User: The target is an HPt domain-containing protein from Desulfonatronospira, and the binder is a 91-residue minibinder.
Target sequence: MDKSQAYLENLDKIFSGDKALILKACQSFIKHSKTYMEIIHEAHRHKNGPELKRIAHSFKASFVMFGDADAQNAACDLEKIGADDKWDNCATKIKNFNDQLQNSIYHIQKILDSKFESI
Starting binder: MIKEKLKELEKIAEEWAKAEDTVESYKKTLESLEKLDFPSNEYVQIAIKGAKKLVKRAEKNGDAEDEELLRKMLDEALSLALDELEEKIEE

A model of the two together, with the target as the first chain:
């Protein structure tokens, strides 16, 4: 199944076919993802549990909108590290999340590039 | 100004944490967010608009999946709005 099409279907369900809102949701996600990922790295460096939890929660919220359970779970793993203040596997979980995030950005950018016409 | 809006938003978030899990309760929270008229980025505005569409569908159909999605969307919209206002205060 095409991941871009799956994202678009879930966005369409949420926004009842409002293409302008769907486009803005995609644009906003891409715009903020780099900054949020930088904050995650800083939280890991400084072992700032509350900050990691907060930013991971924000990403989890975004992936609820796109309907991506795998990305939601990856964000949830980071949220739990921040909540529990147990950093042993944090670097591995951040890498896994970032890999999923970059894949998601790629597919979301495809939605934007097509303007919903060819996917 | 921004500090006042943050205090109002924090109050809405506190009431949200105590709210019953009903469409009526979710609708009240959404109305409070809309009335606050706070500076917000496009993503927060988009989340609020999505929640409005979900309220209408949940009221009409009573679908448990729509109600759960609405709850998640409001939860995330509040979280994102708080993050943004806190960031603006620090600028």
């Amino acid at each position: 199944m095409d991941k871009s099409q799956a994202y678009l279907e879930n966005l369409d369900k949420i926004f009842s076919g409002d293409k302008a809102l769907i486009l803005k949701a995609c644009q906003s996600f891409i715009k903020h993802s780099k900054t949020y990922m930088e904050i995650i790295h800083e939280a890991h460096r400084h072992k700032n549990g509350p900050e990691l939890k907060r930013i991971a929660h924000s990403f989890k919220a975004s992936f609820v909108m796109f309907g991506d359970a795998d990305a939601q779970n990856a964000a949830c793993d980071l949220e739990k590290i921040g909540a529990d203040d147990k950093w042993d596997n944090c670097a591995t979980k951040i890498k896994n999340f970032n890999d999923q995030l970059q894949n998601s950005i790629y597919h979301i950018q495809k939605i934007l590039d097509s303007k919903f016409e060819s996917i | 100004m921004i500090k006042e809006k943050l205090k109002e938003l924090e109050k809405i978030a506190e009431e949200w944490a105590k709210a019953e899990d009903t469409v009526e309760s979710y609708k009240k929270t959404l109305e409070s967010l809309e009335k606050l008229d706070f500076p917000s980025n496009e993503y927060v505005q988009i989340a609020i608009k999505g929640a409005k569409k979900l309220v209408k569908r949940a009221e009409k159909n009573g679908d448990a999946e729509d109600e759960e999605l609405l709850r998640k969307m409001l939860d995330e919209a509040l979280s994102l709005a708080l993050d943004e206002l806190e960031e603006k205060i620090e600028e």
How does the starting design sit?

Model: It lays two helices against a mostly helical face of the target. On binder helix 3, Y43 touches target S28, S62 and M65 and hydrogen-bonds to S62. I46 fits among F15, K24 and A25, K49 meets L21, and K53 forms a salt bridge with D18. On binder helix 4, E65 pairs with target K13, L69 meets I14, M73 reaches I14 and M65, E76 hydrogen-bonds to H57, L80 touches S58 and D83 lies against R54. All of this, the shifts in binding included, is computed; nothing here has been measured.

User: Round 1 makes two replacements in the binder, E to L at position 65 and L to F at position 80. What do they do?

Model: Predicted affinity is about level, so the starting design remains the running best. E65 had a salt bridge with target K13, and L65 makes no lasting contact. At 80, leucine touched only S58, while phenylalanine also reaches R54 and H57. A plausible reading is that the larger aromatic surface offsets the lost charge pair, though the two changes were not separated.

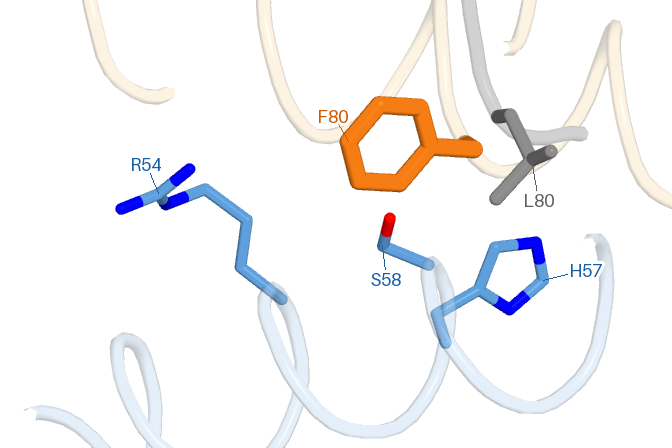
Replacement of L80 (gray) by F80 (orange) on the binder, with target residues R54, H57 and S58 in blue. In every panel, a dashed line is a polar contact in that particular model; the text goes by what most predictions agree on, which may be fewer bonds.

User: Round 2 pairs E to D at position 65 with L to A at position 69. How does that fare?

Model: Predicted affinity is lower, and neither replacement is kept. E65 had paired with K13 and L69 had covered I14, but the variant's modelled placement is too uncertain to say what D65 and A69 touch. Alanine is smaller and offers I14 less nonpolar surface, which may contribute; the pair doesn't show which change matters more.

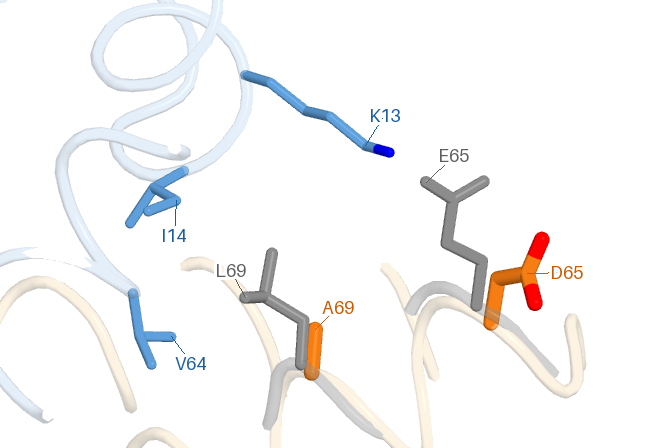
Replacements L69A and E65D on the binder, near target residues K13, I14 and V64.

User: Round 3 turns to helix 3, with Y to F at position 43 and I to A at position 46. What is the result?

Model: The modelled interface deteriorates, so the starting design stays. Y43 had touched S28, S62 and M65, with a hydrogen bond to S62, and I46 had filled the space by F15, K24 and A25. No reliable pose shows the new contacts. Lost bulk at 46 is one likely factor, since alanine is much smaller than isoleucine, but the blame can't be divided.

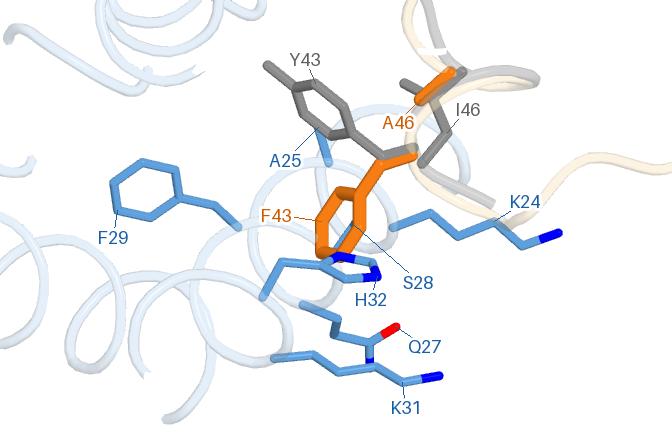
Replacements Y43F and I46A on the binder, near target residues K24, A25, Q27, S28, F29, K31 and H32.

User: Round 4 moves to the end of helix 4: E to Y at position 86 and E to M at position 87. What changes?

Model: Predicted affinity is higher, and Y86 and M87 both enter the running best. Neither glutamate had a lasting contact. Now Y86 lies against target R54 and M87 against I39. Elsewhere, Y43 gains F29 and L69 gains K13, while E76 loses its hydrogen bond to H57. The likely benefit is new aromatic and nonpolar surface where there had been none, though the round can't rank the two.

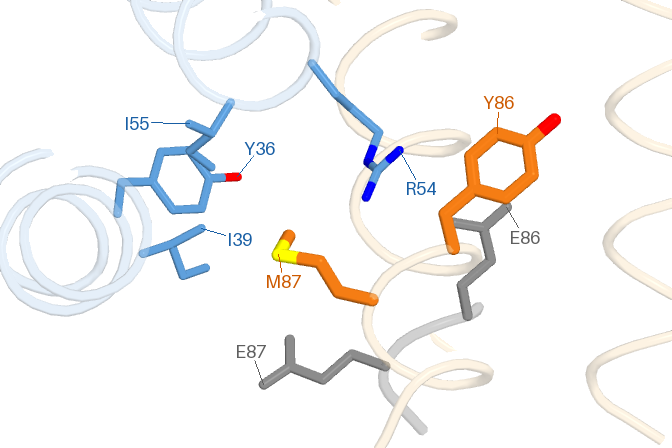
Replacements E87M and E86Y on the binder, with target residues Y36, I39, R54 and I55.

User: Round 5 tries E to D at position 42 together with L to F at position 69. Does the running best change?

Model: No; predicted affinity is much lower. E42 had only light contact with K24, S28 and H32, while L69 sat against K13 and I14. The new side chains have no dependable placement, so the contacts don't explain the drop or assign it to either replacement.

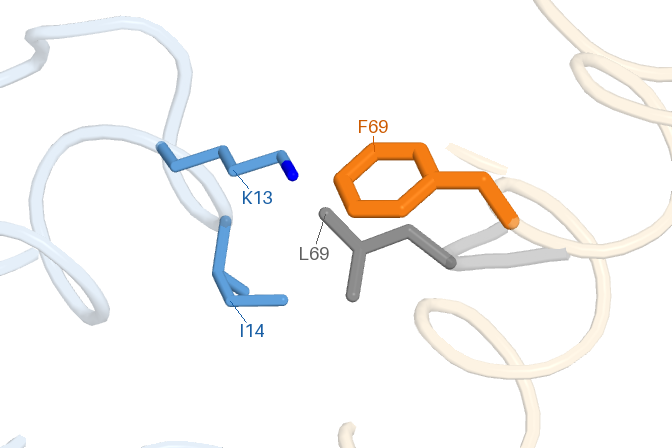
Replacement L69F on the binder, near target residues K13 and I14.

User: Round 6 is a single replacement, M to I at position 73. What does it do?

Model: It lowers predicted affinity, so M73 stays. Methionine touched both I14 and M65; isoleucine keeps M65 but loses I14. Y43 also loses its hydrogen bond to the backbone of S62. Both side chains are nonpolar, so the difference is probably one of shape and reach.

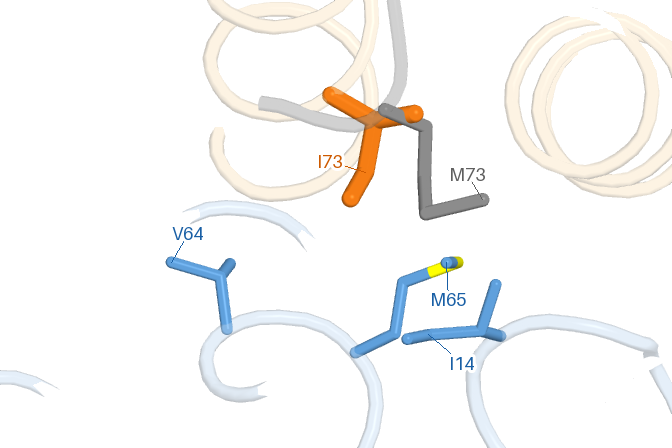
Replacement M73I on the binder, with target residues I14, V64 and M65.

User: Round 7 combines E to Q at position 42 with E to D at position 90. How does it compare?

Model: The modelled interface deteriorates, and both glutamates stay. Q42 still grazes K24 and S28 but not H32, and D90 keeps the salt bridge that E90 had with R54. The clearer losses are elsewhere: N41 leaves H32, M73 leaves M65 and D83 leaves R54. Why these replacements would cause that is not evident from the contacts.

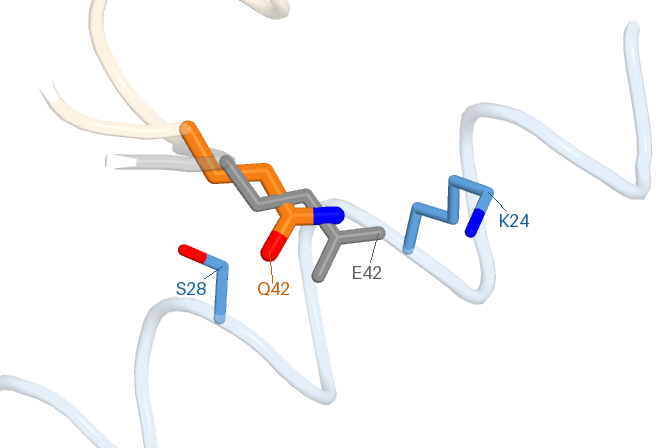
Replacement E42Q on the binder, with target residues K24 and S28.

User: Round 8 puts T in place of E at position 76. What follows?

Model: Predicted affinity is much higher, and T76 joins the running best. E76 had been touching A61 and M65; T76 keeps only A61. Around it, M73 gains V64, L80 gains A61 and E65 gains contact with K13, while S79 loses a hydrogen bond to H57. The probable reason is that a small, uncharged side chain suits nonpolar A61 and M65 better than a charged one.

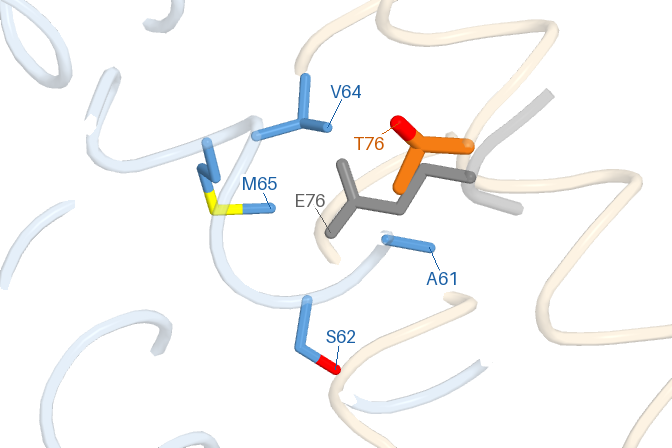
Replacement E76T on the binder, with target residues A61, S62, V64 and M65.

User: Round 9 has L to F at position 69 again, now with D to Y at position 75. What is the outcome?

Model: Predicted affinity is much lower, and L69 and D75 are retained. L69 had touched K13, and D75 had no lasting contact. The model gives no trustworthy position for F69 or Y75, so the cause remains open, as does each one's share.

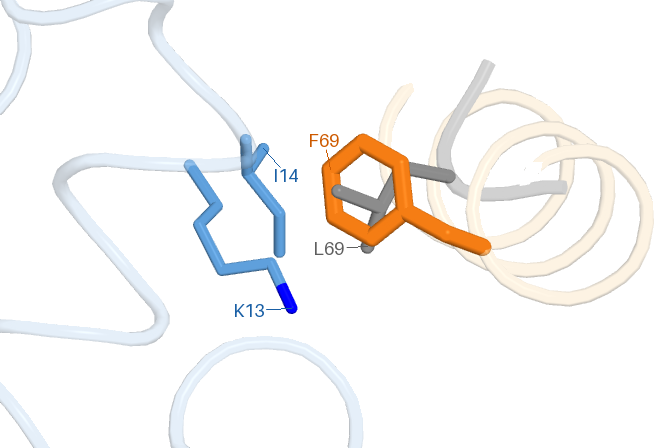
Replacement L69F on the binder, near target residues K13 and I14.

User: Round 10 makes I to V at position 46 and D to Q at position 83. Where does that land?

Model: Roughly level with the running best, which is unchanged. V46 keeps F15, K24 and A25 but loses M65. D83 had a salt bridge with R54 and hydrogen bonds to H57 and S58; Q83 instead meets Y36 and I55. T76 and S79 gain hydrogen bonds, to the backbone of A61 and to S58, so gains and losses may roughly cancel.

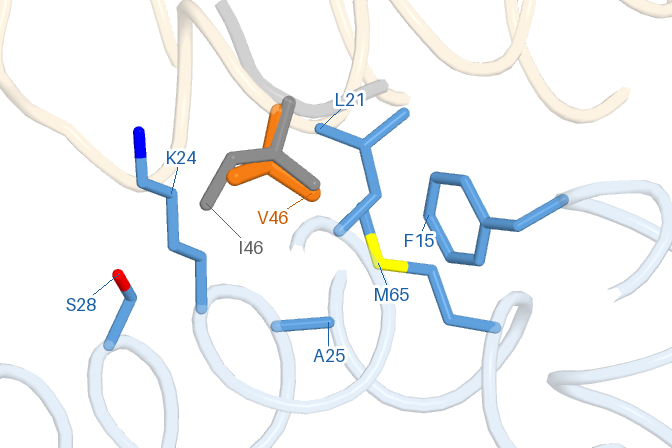
Replacement I46V on the binder, with target residues F15, L21, K24, A25, S28 and M65.

User: Round 11 changes K to M at position 72. Is there an effect?

Model: Hardly any: predicted affinity is about the same, and K72 stays. Lysine only grazed V64, whereas methionine settles against it, as expected of a nonpolar side chain. E65, however, loses its contact with K13, which may balance the gain.

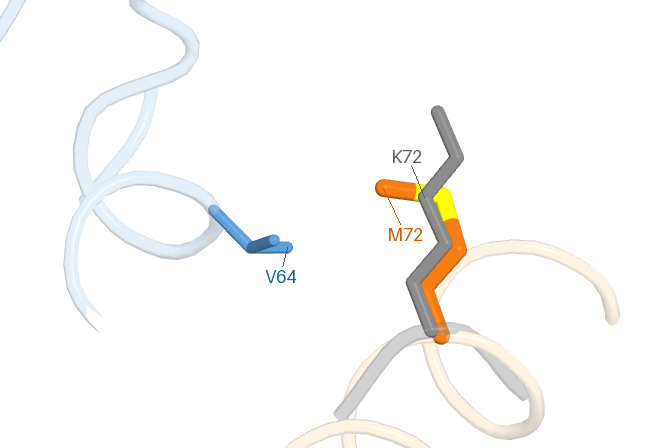
Replacement K72M on the binder, with target residue V64.

User: Round 12 joins E to D at position 42 with I to V at position 46. What now?

Model: Predicted affinity is lower, and neither is carried forward. D42 gains contact with K24, and V46 keeps all four of isoleucine's neighbors, F15, K24, A25 and M65. The losses lie elsewhere: the Y43 backbone's hydrogen bond to S28, M73's contact with V64 and D83's hydrogen bond to H57. The contacts don't show which replacement is responsible.

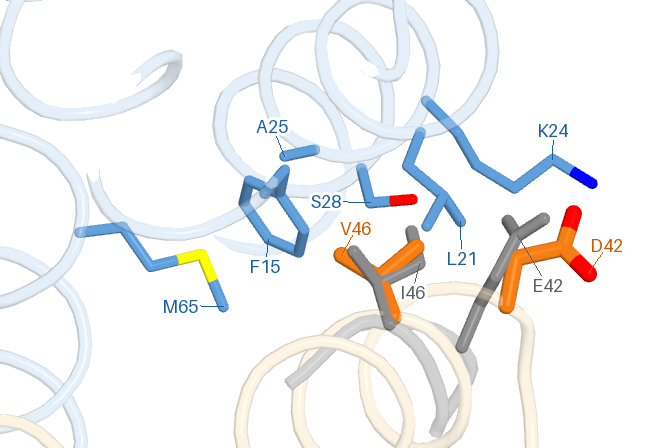
Replacements I46V and E42D on the binder, with target residues F15, L21, K24, A25, S28 and M65.

User: Round 13 is M to K at position 73. How does lysine do there?

Model: The modelled interface deteriorates badly, so M73 remains. Methionine had touched I14, V64 and M65, while lysine has no reliable placement. The likely reason is that a positive charge is poorly suited to three nonpolar neighbors.

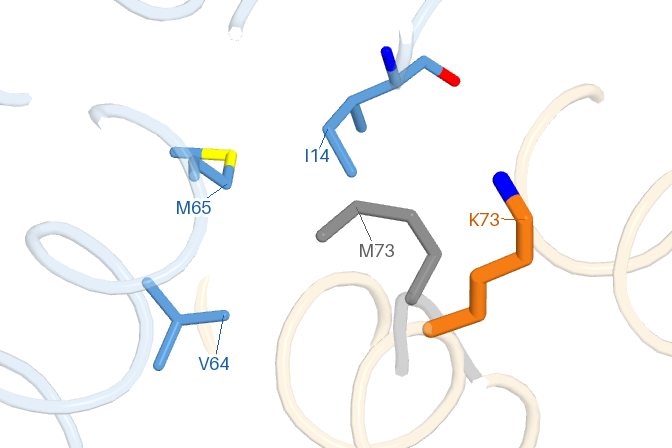
Replacement M73K on the binder, near target residues I14, V64 and M65.

User: Round 14 reverses the charge at position 42, E to K. What happens?

Model: Predicted affinity is much lower, and E42 stays. Both side chains only graze S28, so direct contact explains little. The Y43 backbone loses its hydrogen bond to S28, L54 loses I14 and M73 loses V64. Positive charge near target K24 may be unfavorable.

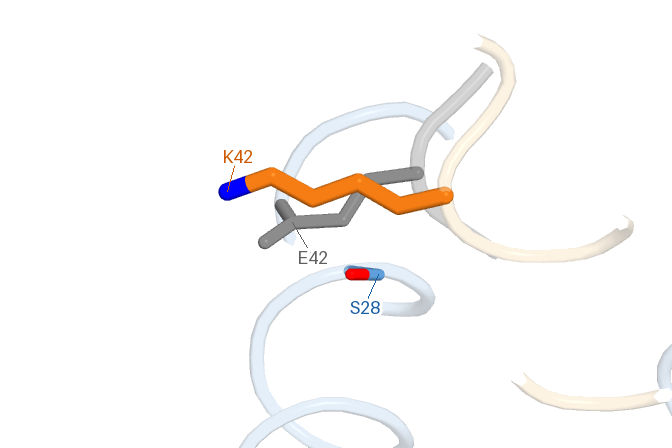
Replacement E42K on the binder, with target residue S28.

User: Round 15 pairs Y to L at position 43 with L to F at position 69. What is the result?

Model: Predicted affinity is higher, and L43 and F69 both enter the running best. L43 keeps S28, H32 and M65 but gives up F29, S62, F66 and both of Y43's hydrogen bonds. F69 touches N10, K13 and I14, where L69 had only K13. E42 gains a hydrogen bond to S28, and D83 gains one to the backbone of S58. The broader aromatic contact at 69 may outweigh what is lost at 43, but the pair was not split.

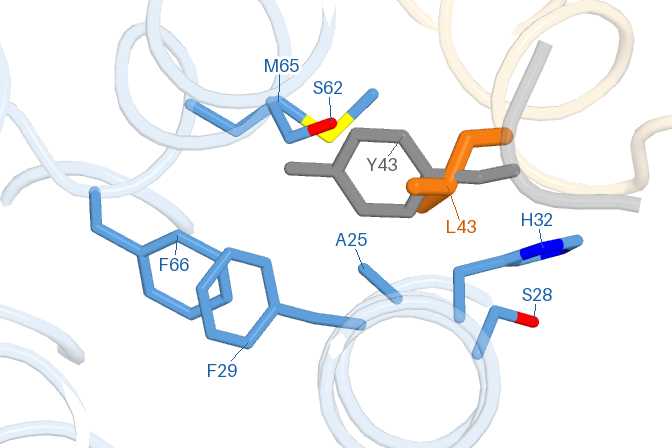
Replacement Y43L on the binder, with target residues A25, S28, F29, H32, S62, M65 and F66.

User: Round 16 tests I to V at position 46 by itself. How does it fare?

Model: Predicted affinity is lower, so I46 stays. V46 keeps F15, K24 and A25 but loses M65, and D83 loses its hydrogen bond to the backbone of S58. Valine's smaller side chain probably fills this nonpolar spot less well.

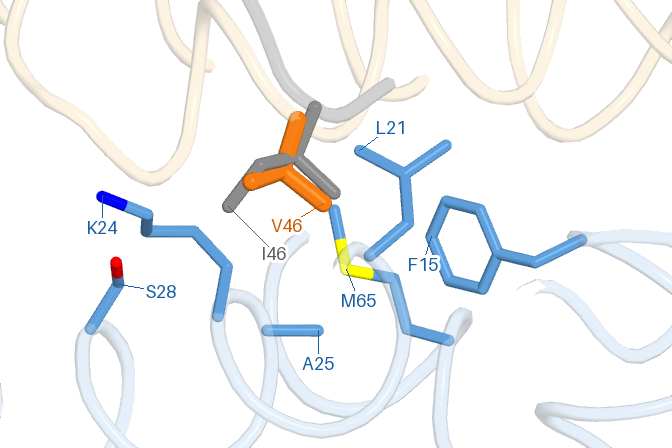
Replacement I46V on the binder, with target residues F15, L21, K24, A25, S28 and M65.

User: Which design stands at the end?

Model: The one from round 15, carrying L43, F69, T76, Y86 and M87. Its predicted affinity is far higher than the starting design's, and its modelled interface is confident.
Final binder: MIKEKLKELEKIAEEWAKAEDTVESYKKTLESLEKLDFPSNELVQIAIKGAKKLVKRAEKNGDAEDEEFLRKMLDTALSLALDELYMKIEE

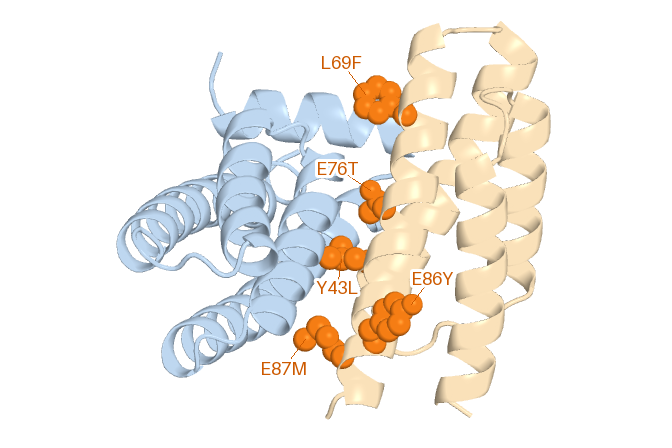
The whole final complex, with the target in pale blue, the binder in pale orange and the side chains that differ from the start as orange spheres.

User: What does this target want from a binder?

Model: The predictions favor a nonpolar core on two helices. Position 73 wants methionine against I14, V64 and M65: isoleucine is worse and lysine far worse. Position 46 wants isoleucine by F15, K24 and A25; valine alone is worse, though level when paired with Q83. Position 76 favors small, uncharged threonine over glutamate beside A61.

Some lessons are conditional. F69 does well alongside L43 but falls in two other pairings, so its value seems to depend on its partners. Y86 and M87 help as a pair near R54 and I55. Position 42 favors glutamate: lysine is far worse alone, and aspartate and glutamine appear only in losing pairs.

Around this core, the final model places acidic E65 by K13, D83 and E90 by R54, and basic K53 by D18. These charge matches look sensible but are less firmly tested. Position 72 tolerates lysine or methionine. What the predictions most clearly advise against is positive charge at 73 or 42, and trimming the side chain at 46.